# Designing a minibinder against a Lactococcus DUF86 protein

The binder covers a mostly helical surface on a DUF86 domain-containing protein from Lactococcus, where aliphatic and aromatic side chains lie among charged ones. It has 63 residues, arranged in two helices. Every structure and binding effect here comes from computation, not from experiment.

Target: MYNYLKADLYLVNLMLDHVQLVEKTVGRQIDTDYMIHLEHIAYHLSEISDKTKQILPEMNWACLSRLRDLINYEVYHFKLGDVIETVSDEMLVLSELLPKLRDCLEQELEGARK

Starting binder: DDDELLELLKEIEEAEHVIWRIKREIINSSYYSDNYEERRKEIETISRIAQKILKEALKLLRE

A model of the two together, with the target as the first chain:
């Protein structure tokens, strides 16, 4: 059944919305909104199925999963600047690869409906 | 049915936006508070609520 495709596509679309909002805050004072978006992205990543993670092995899924704990710690201890430097490279990777993952999931879902 | 599921997902997204706004207000007010540990626990609680809402949406999608 293709239900994991629907859930993973929903998660990817949520992550893309957060990534776009984070990109709009670049050049502004990095603030609470940026960290809240990163927290949600990290949580959404942890809910992606293993089958979908195999579609894009070039994403470092294990590294991104470990960043969830770091982001939660820094947000709740109000150390916003330290987190931004730690995750900047990962945000660039997400912004590049998440649209590719979305397209793959949409193709898989369209094929499963036939 | 897909139309009913789409409507539910929109409502969940709206609830998540409200939760984000509440977290933002708590964190921003905590910069000037002597009770940052209590505020930290409030933010963790709000984050868990947001995660629970997402898990319910995923449960519906996975059915």
């Amino acid at each position: 059944m293709y239900n994991y495709l629907k859930a993973d596509l929903y998660l990817v679309n949520l992550m893309l919305d957060h990534v776009q909002l984070v990109e709009k805050t670049v050049g502004r004072q990095i603030d609470t909104d940026y960290m809240i978006h990163l927290e949600h992205i990290a949580y959404h990543l942890s809910e992606i199925s293993d089958k979908t993670k195999q579609i894009l092995p070039e994403m470092n899924w294990a590294c991104l999963s470990r960043l969830r704990d770091l982001i939660n710690y820094e947000v709740y201890h109000f150390k916003l600047g330290d987190v931004i430097e730690t995750v900047s490279d990962e945000m660039l990777v997400l912004s590049e690869l998440l649209p590719k993952l979305r397209d793959c999931l949409e193709q898989e879902l369209e094929g499963a409906r036939k | 049915d897909d139309d009913e599921l789409l409507e539910l997902l929109k409502e969940i997204e709206e609830a998540e936006h409200v939760i984000w706004r509440i977290k933002r207000e708590i964190i921003n007010s905590s910069y000037y508070s002597d009770n940052y540990e209590e505020r930290r626990k409030e933010i963790e609680t709000i984050s868990r609520i947001a995660q629970k809402i997402l898990k319910e949406a995923l449960k519906l999608l996975r059915e």

Swaps are always in the binder, and residues with three-letter names belong to the target unless assigned to the binder. Each trial is compared with the parent, the best design up to that point.

## Across both helices

Trial 1 is E16L+Q51E. The binder's Glu16 has no steady partner, and its Gln51 rests on Tyr43. The variant is predicted to be better able to bind the target, and becomes the parent. The new glutamate keeps Tyr43, adds a backbone hydrogen bond with it and forms a salt bridge with Arg68, while the leucine grazes His40. The charge pair plausibly helps, but the whole pose also shifts.

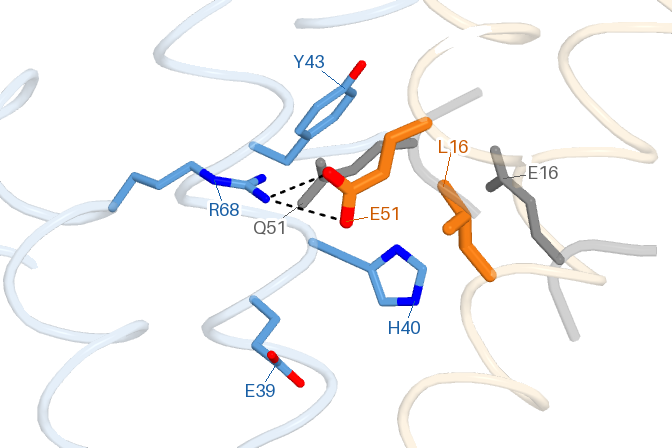
E16L+Q51E with target Glu39, His40, Tyr43 and Arg68, showing old side chains in gray, new ones in orange and target residues in blue. Each close-up shows one of several predicted models, with close polar atoms joined by dashes; the text follows the consensus of the predictions, so the two can differ.

Trial 2, L9E+L61I, replaces leucines that lie against Tyr10 and against Lys6 and Ala7, respectively. With both swaps present, the binder's hold is predicted to loosen greatly, so the parent stays. No reliable pose emerges. A charge may suit the Tyr10 ring poorly, or a beta-branched side chain may fit badly near Ala7.

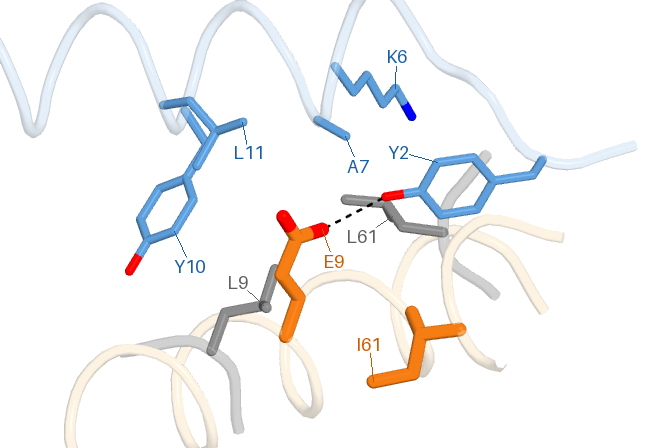
L9E+L61I with target Lys6, Ala7, Tyr10 and Leu11.

Trial 3 is I27L+E44R. The binder's Ile27 brushes Val75 and Tyr76, and its Glu44 has no lasting contact. Our model suggests that the pair hinders recognition, and it is dropped. The binder's placement becomes uncertain, so contacts offer no explanation.

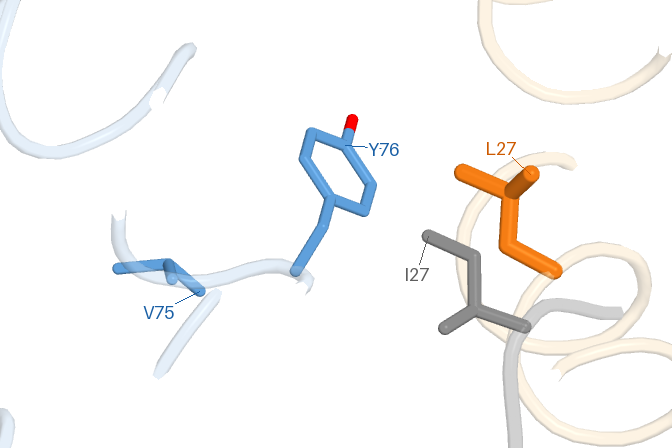
I27L with target Val75 and Tyr76.

Trial 4 is L54V+R62K. The leucine sits on Tyr43, while the arginine touches Tyr4 and Ala7 and bonds with Asp8 and the Glu47 backbone. The variant is expected to bind about as well, leaving the parent unchanged. Valine still reaches Tyr43, and lysine keeps Ala7 and makes a backbone hydrogen bond with Asn3. The Asp8 salt bridge seems dispensable.

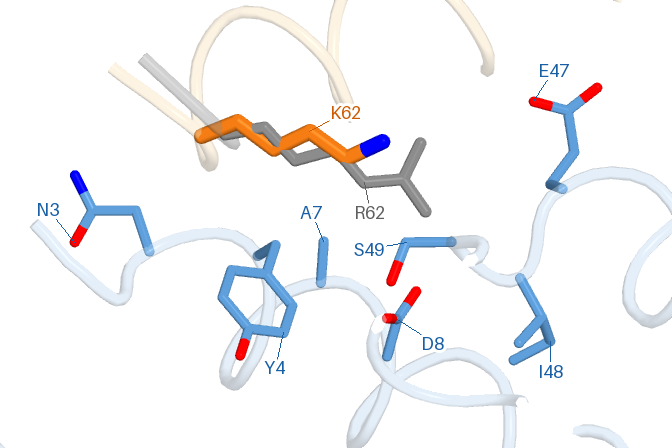
R62K with target Asn3, Tyr4, Ala7, Asp8 and Glu47.

Trial 5 is L6Y+W20Y. The leucine touches Tyr10, and the tryptophan spans Ile36, Glu39, His40 and Tyr43. The hold is predicted to tighten, and both swaps are kept. The tyrosine at 6 stays on Tyr10; that at 20 gives up only Tyr43, as binder residues 16 and 17 settle against His40. The smaller ring may let the helix sit closer, though either swap could be responsible.

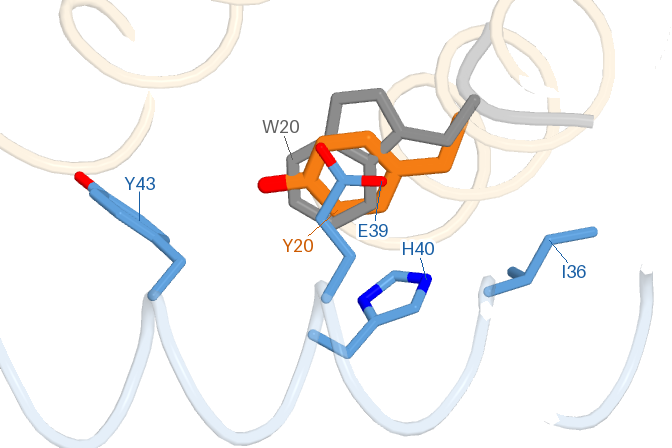
W20Y with target Ile36, Glu39, His40 and Tyr43.

Trial 6, L61A, shortens the leucine lying on Lys6 and Ala7. Our model suggests that this enhances recognition, and it joins the parent. Alanine only skims Asn3 and Ala7, but the binder's Tyr6 gains Lys6 and the Ala7 backbone, and its Leu58 regains Glu47. Removing bulk probably lets these neighbours seat better.

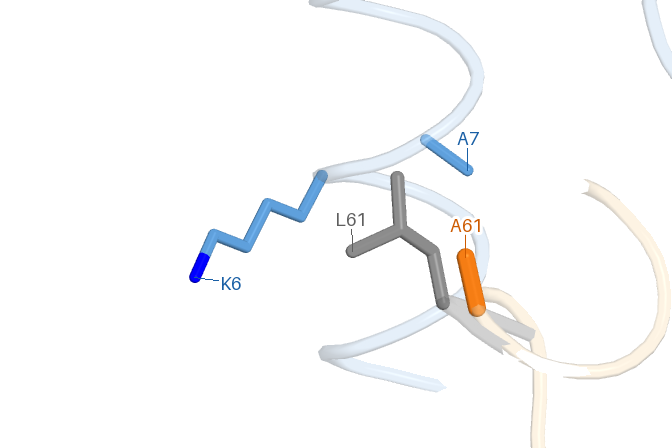
L61A with target Lys6 and Ala7.

## The central face and its flanks

Trial 7 is R40K+K55R. The binder's Arg40 forms a salt bridge with Glu74, and its Lys55 leans on Glu47. The variant is predicted to be about equally able to bind, and is not kept. Position 40 loses its partner while the new arginine pairs with Glu47, so the effects may cancel or both be small.

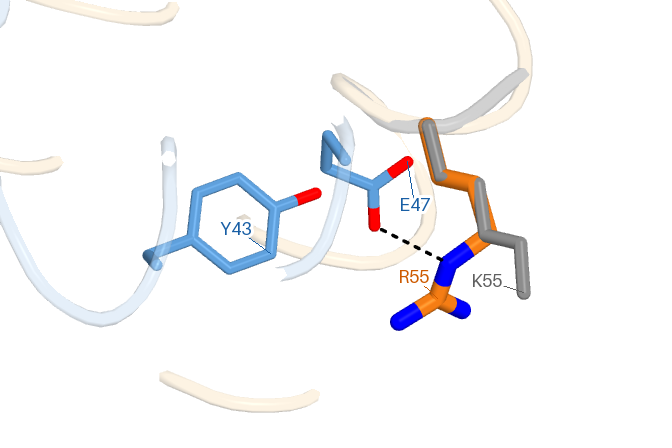
K55R with target Tyr43 and Glu47.

Trial 8 is H17T+R24Y+E63Q. The histidine touches Ile36 and bonds to His40, the arginine lies across Thr32, Met35 and Phe78, and the glutamate's backbone bonds to Asn3. Together the swaps are predicted to tighten the hold, and all carry forward. Threonine and glutamine preserve the hydrogen bonds. Tyrosine packs against Met35, Glu39 and Val75 and bonds to Glu39. A ring with a polar tip plausibly suits this mixed patch, although its contribution is not isolated.

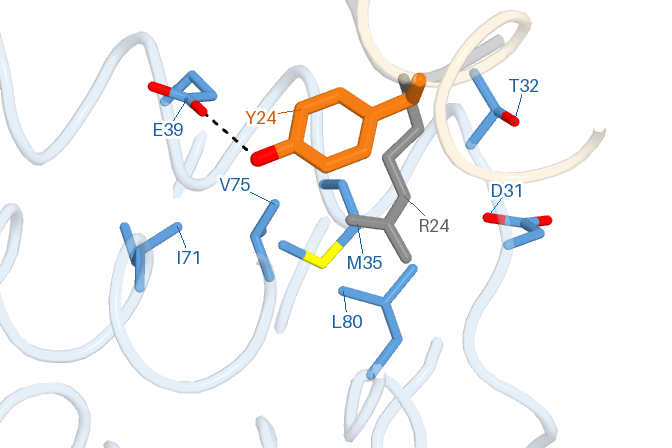
R24Y with target Thr32, Met35, Glu39 and Val75.

Trial 9 is Y20H+E51Q. The tyrosine covers Ile36, Glu39 and His40, and the glutamate engages Tyr43 and Arg68. Our model suggests that the pair hinders recognition, so the parent stands. Histidine touches Glu39 and Tyr43 but leaves Ile36 and His40, while glutamine retains only packing on Tyr43. Lost ring coverage, the lost salt bridge or both could account for this.

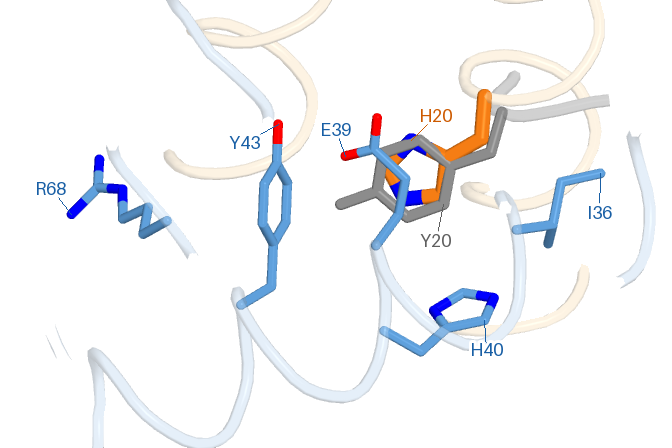
Y20H with target Ile36, Glu39, His40 and Tyr43.

Trial 10 is Y6N+S30L. The tyrosine contacts Lys6, Ala7 and Tyr10, whereas the serine has no regular partner. The variant is expected to be far less able to bind, and is discarded. Neither new residue holds a contact. Losing the ring's packing is the likelier cause, though leucine may contribute.

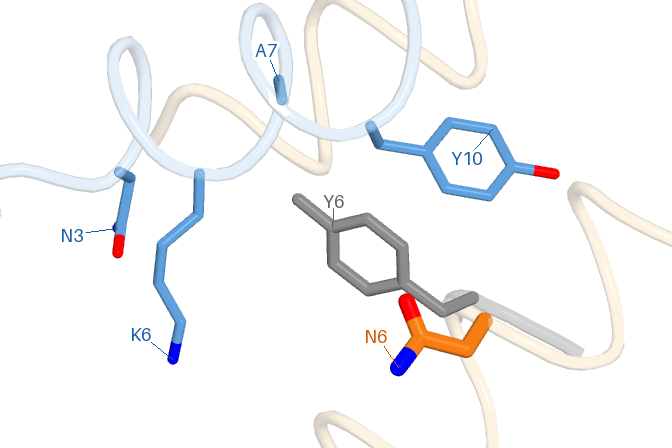
Y6N with target Lys6, Ala7 and Tyr10.

Trial 11 takes K55R alone, at the lysine resting on Glu47. The hold is expected to stay about the same, and the parent remains. Arginine again adds a salt bridge with Glu47, which may gain little because water competes for both charges.

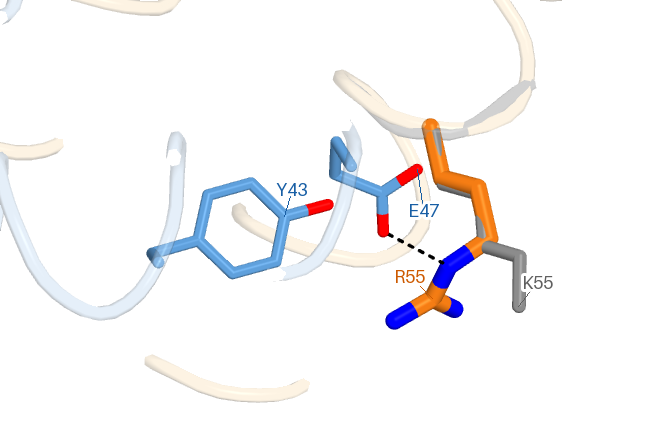
K55R with target Tyr43 and Glu47.

Trial 12 is Y20N+R21F. The tyrosine covers Ile36, Glu39 and His40, and the arginine touches Ile36 and pairs with Asp33. Our model suggests that recognition suffers greatly, and neither swap is kept. Asparagine loses His40, phenylalanine retains only Ile36, and the second helix loses contacts with Tyr43. As in trial 9, position 20 may need a larger ring, but the missing salt bridge could also matter.

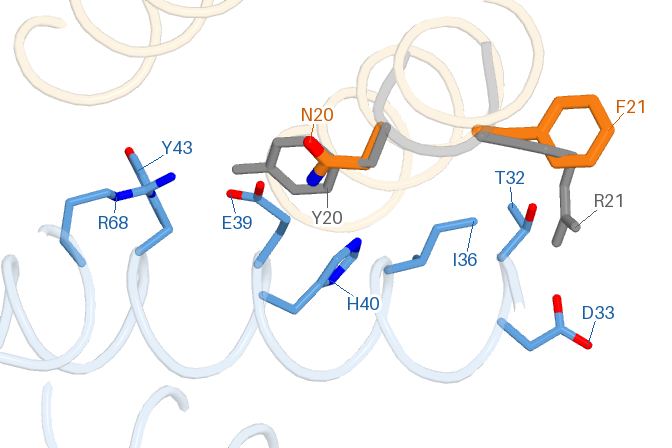
Y20N+R21F with target Asp33, Ile36, Glu39 and His40.

## The Val75 edge and the Tyr43 patch

Trial 13, S30R, replaces a serine with no steady target contact. The variant is predicted to bind better, and becomes the parent. Arginine hydrogen-bonds to the backbone of Val75 and Phe78, and the binder's Lys23 gains contacts with Glu39 and the Ile71 backbone. A long donor can apparently reach carbonyls that serine cannot, and to which leucine could offer no bond.

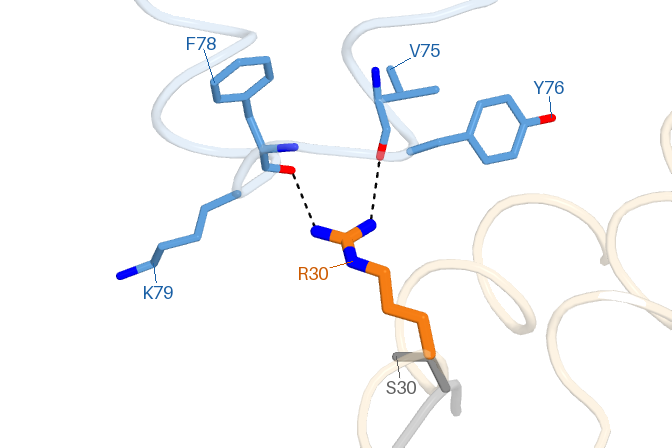
S30R with target Val75, Tyr76 and Phe78.

Trial 14 is L54F+K55S. The leucine touches Tyr43, and the lysine rests on Glu47 and makes a backbone hydrogen bond with Tyr43. The hold is predicted to tighten, and both swaps are adopted. Phenylalanine spreads over Leu11, Tyr43 and His44, while serine keeps the backbone bond and adds a hydrogen bond to Glu47. The ring probably fills space left by leucine or valine, though serine may share the credit.

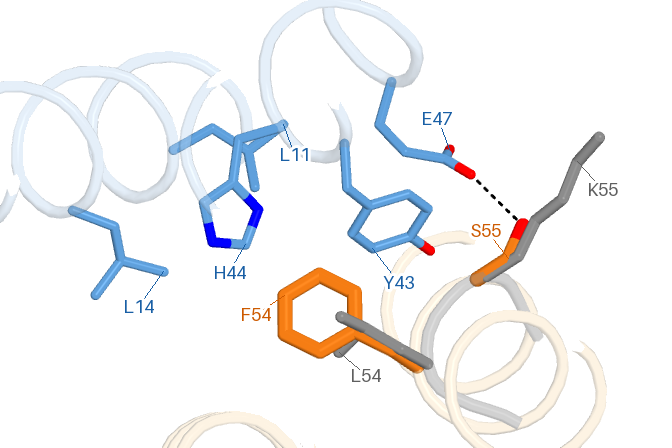
L54F+K55S with target Leu11, Tyr43, His44 and Glu47.

## Around His40, Asp8 and Glu39

Trial 15, L16T, changes a leucine that grazes His40 and Tyr43. Our model suggests little effect on recognition, so leucine stays. Threonine packs on His40, while the binder's Glu13 loses its hydrogen bond there and touches His44. The position appears tolerant.

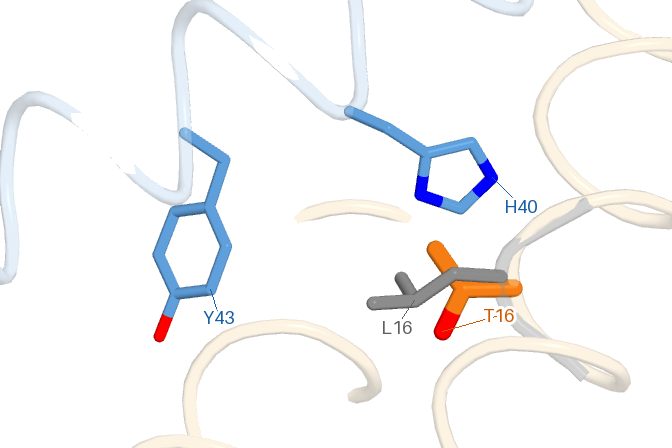
L16T with target His40 and Tyr43.

Trial 16, R62E, reverses the charge of a residue contacting Tyr4, Asp8 and the Glu47 backbone. The variant is expected to bind about as well, and arginine is retained. Glutamate touches only Asn3, while the binder's Phe54 and Leu58 pack more widely. As in trial 4, the Asp8 pairing looks optional.

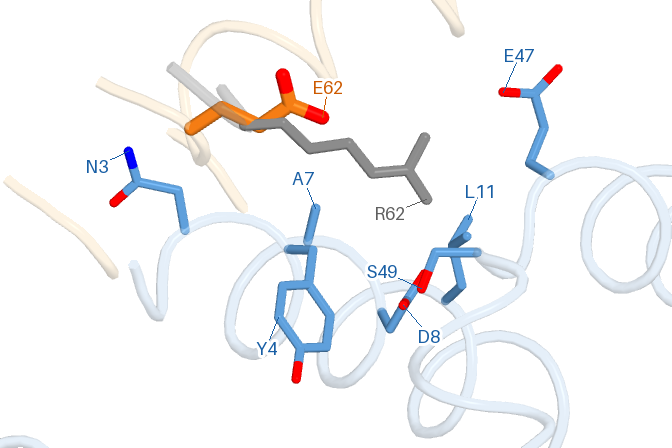
R62E with target Asn3, Tyr4, Asp8 and Glu47.

Trial 17, T17G, removes a side chain hydrogen-bonded to His40. The predicted hold is essentially unchanged, and threonine stays. Glycine makes only glancing contact with Ile36 and His40, suggesting that the bond adds little.

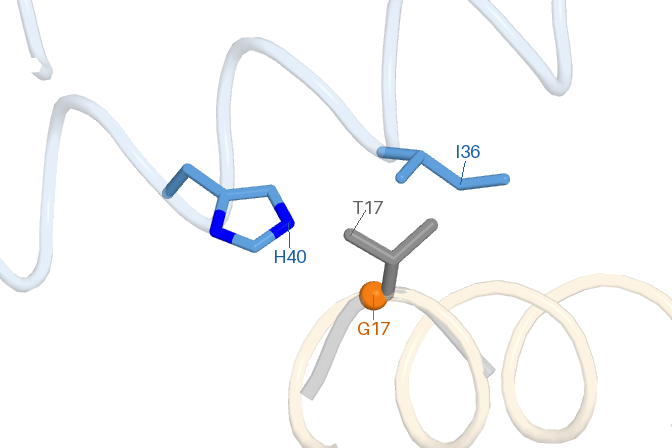
T17G with target Ile36 and His40.

Trial 18 is Y24F+E51W. The tyrosine packs among Thr32, Met35, Glu39, Val75 and Leu80 and bonds to Glu39; the glutamate engages Tyr43 and Arg68. Our model suggests that the pair hinders recognition, and it is set aside. Both new rings pack, but the hydrogen bonds and the Arg68 salt bridge disappear. Packing alone seems a poor substitute, though the two effects cannot be separated.

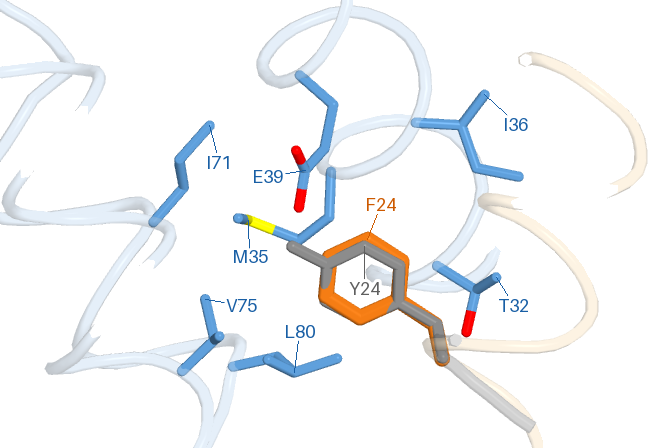
Y24F with target Thr32, Met35, Glu39, Val75 and Leu80.

Trial 19, K23R, alters a lysine that packs on Glu39 and Tyr76, pairs with Glu39 and bonds to the Ile71 backbone. The variant is predicted to be less able to bind, so lysine remains. Arginine keeps the salt bridge and bonds to Asn72, but loses the packing and the Ile71 bond. Its broader tip probably fits this spot less well.

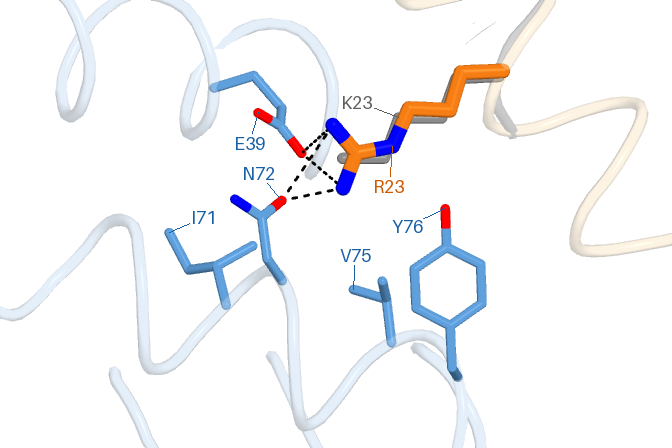
K23R with target Glu39, Ile71, Asn72 and Tyr76.

## The whole interface

The best design comes from trial 14 and carries L6Y+E16L+H17T+W20Y+R24Y+S30R+Q51E+L54F+K55S+L61A+E63Q. It is predicted to bind far better than the start, with a confidently modelled interface.

Best design: DDDELYELLKEIEEALTVIYRIKYEIINSRYYSDNYEERRKEIETISRIAEKIFSEALKLARQ

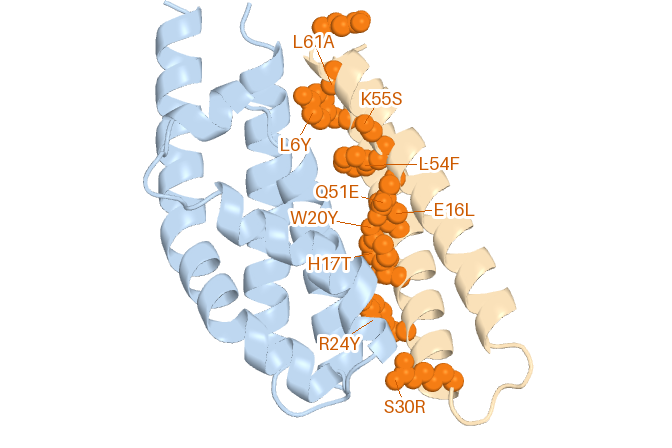
The whole final complex, with the target in pale blue, the binder in pale orange and side chains that differ from the start as orange spheres.

The predictions favor aromatic side chains along the interface: tyrosine at binder position 6 against Tyr10, at 20 over Ile36 and His40, and at 24 between Met35 and Val75, with phenylalanine at 54 on Leu11, Tyr43 and His44. Glutamate at 51 complements Arg68. These preferences all rest on combined swaps.

Single swaps give firmer support to lysine at 23 beside Glu39, arginine at 30 reaching the backbone around Tyr76, and a small alanine at 61. Positions 16, 17 and 62 tolerate change, and a salt bridge from 55 brings no clear predicted gain.

The predictions argue against arginine at 23 and, less directly, against small polar residues at 6 or 20 and removing the polar groups at 24 and 51. The pairs L9E+L61I and I27L+E44R are also best avoided, since neither yields a dependable pose.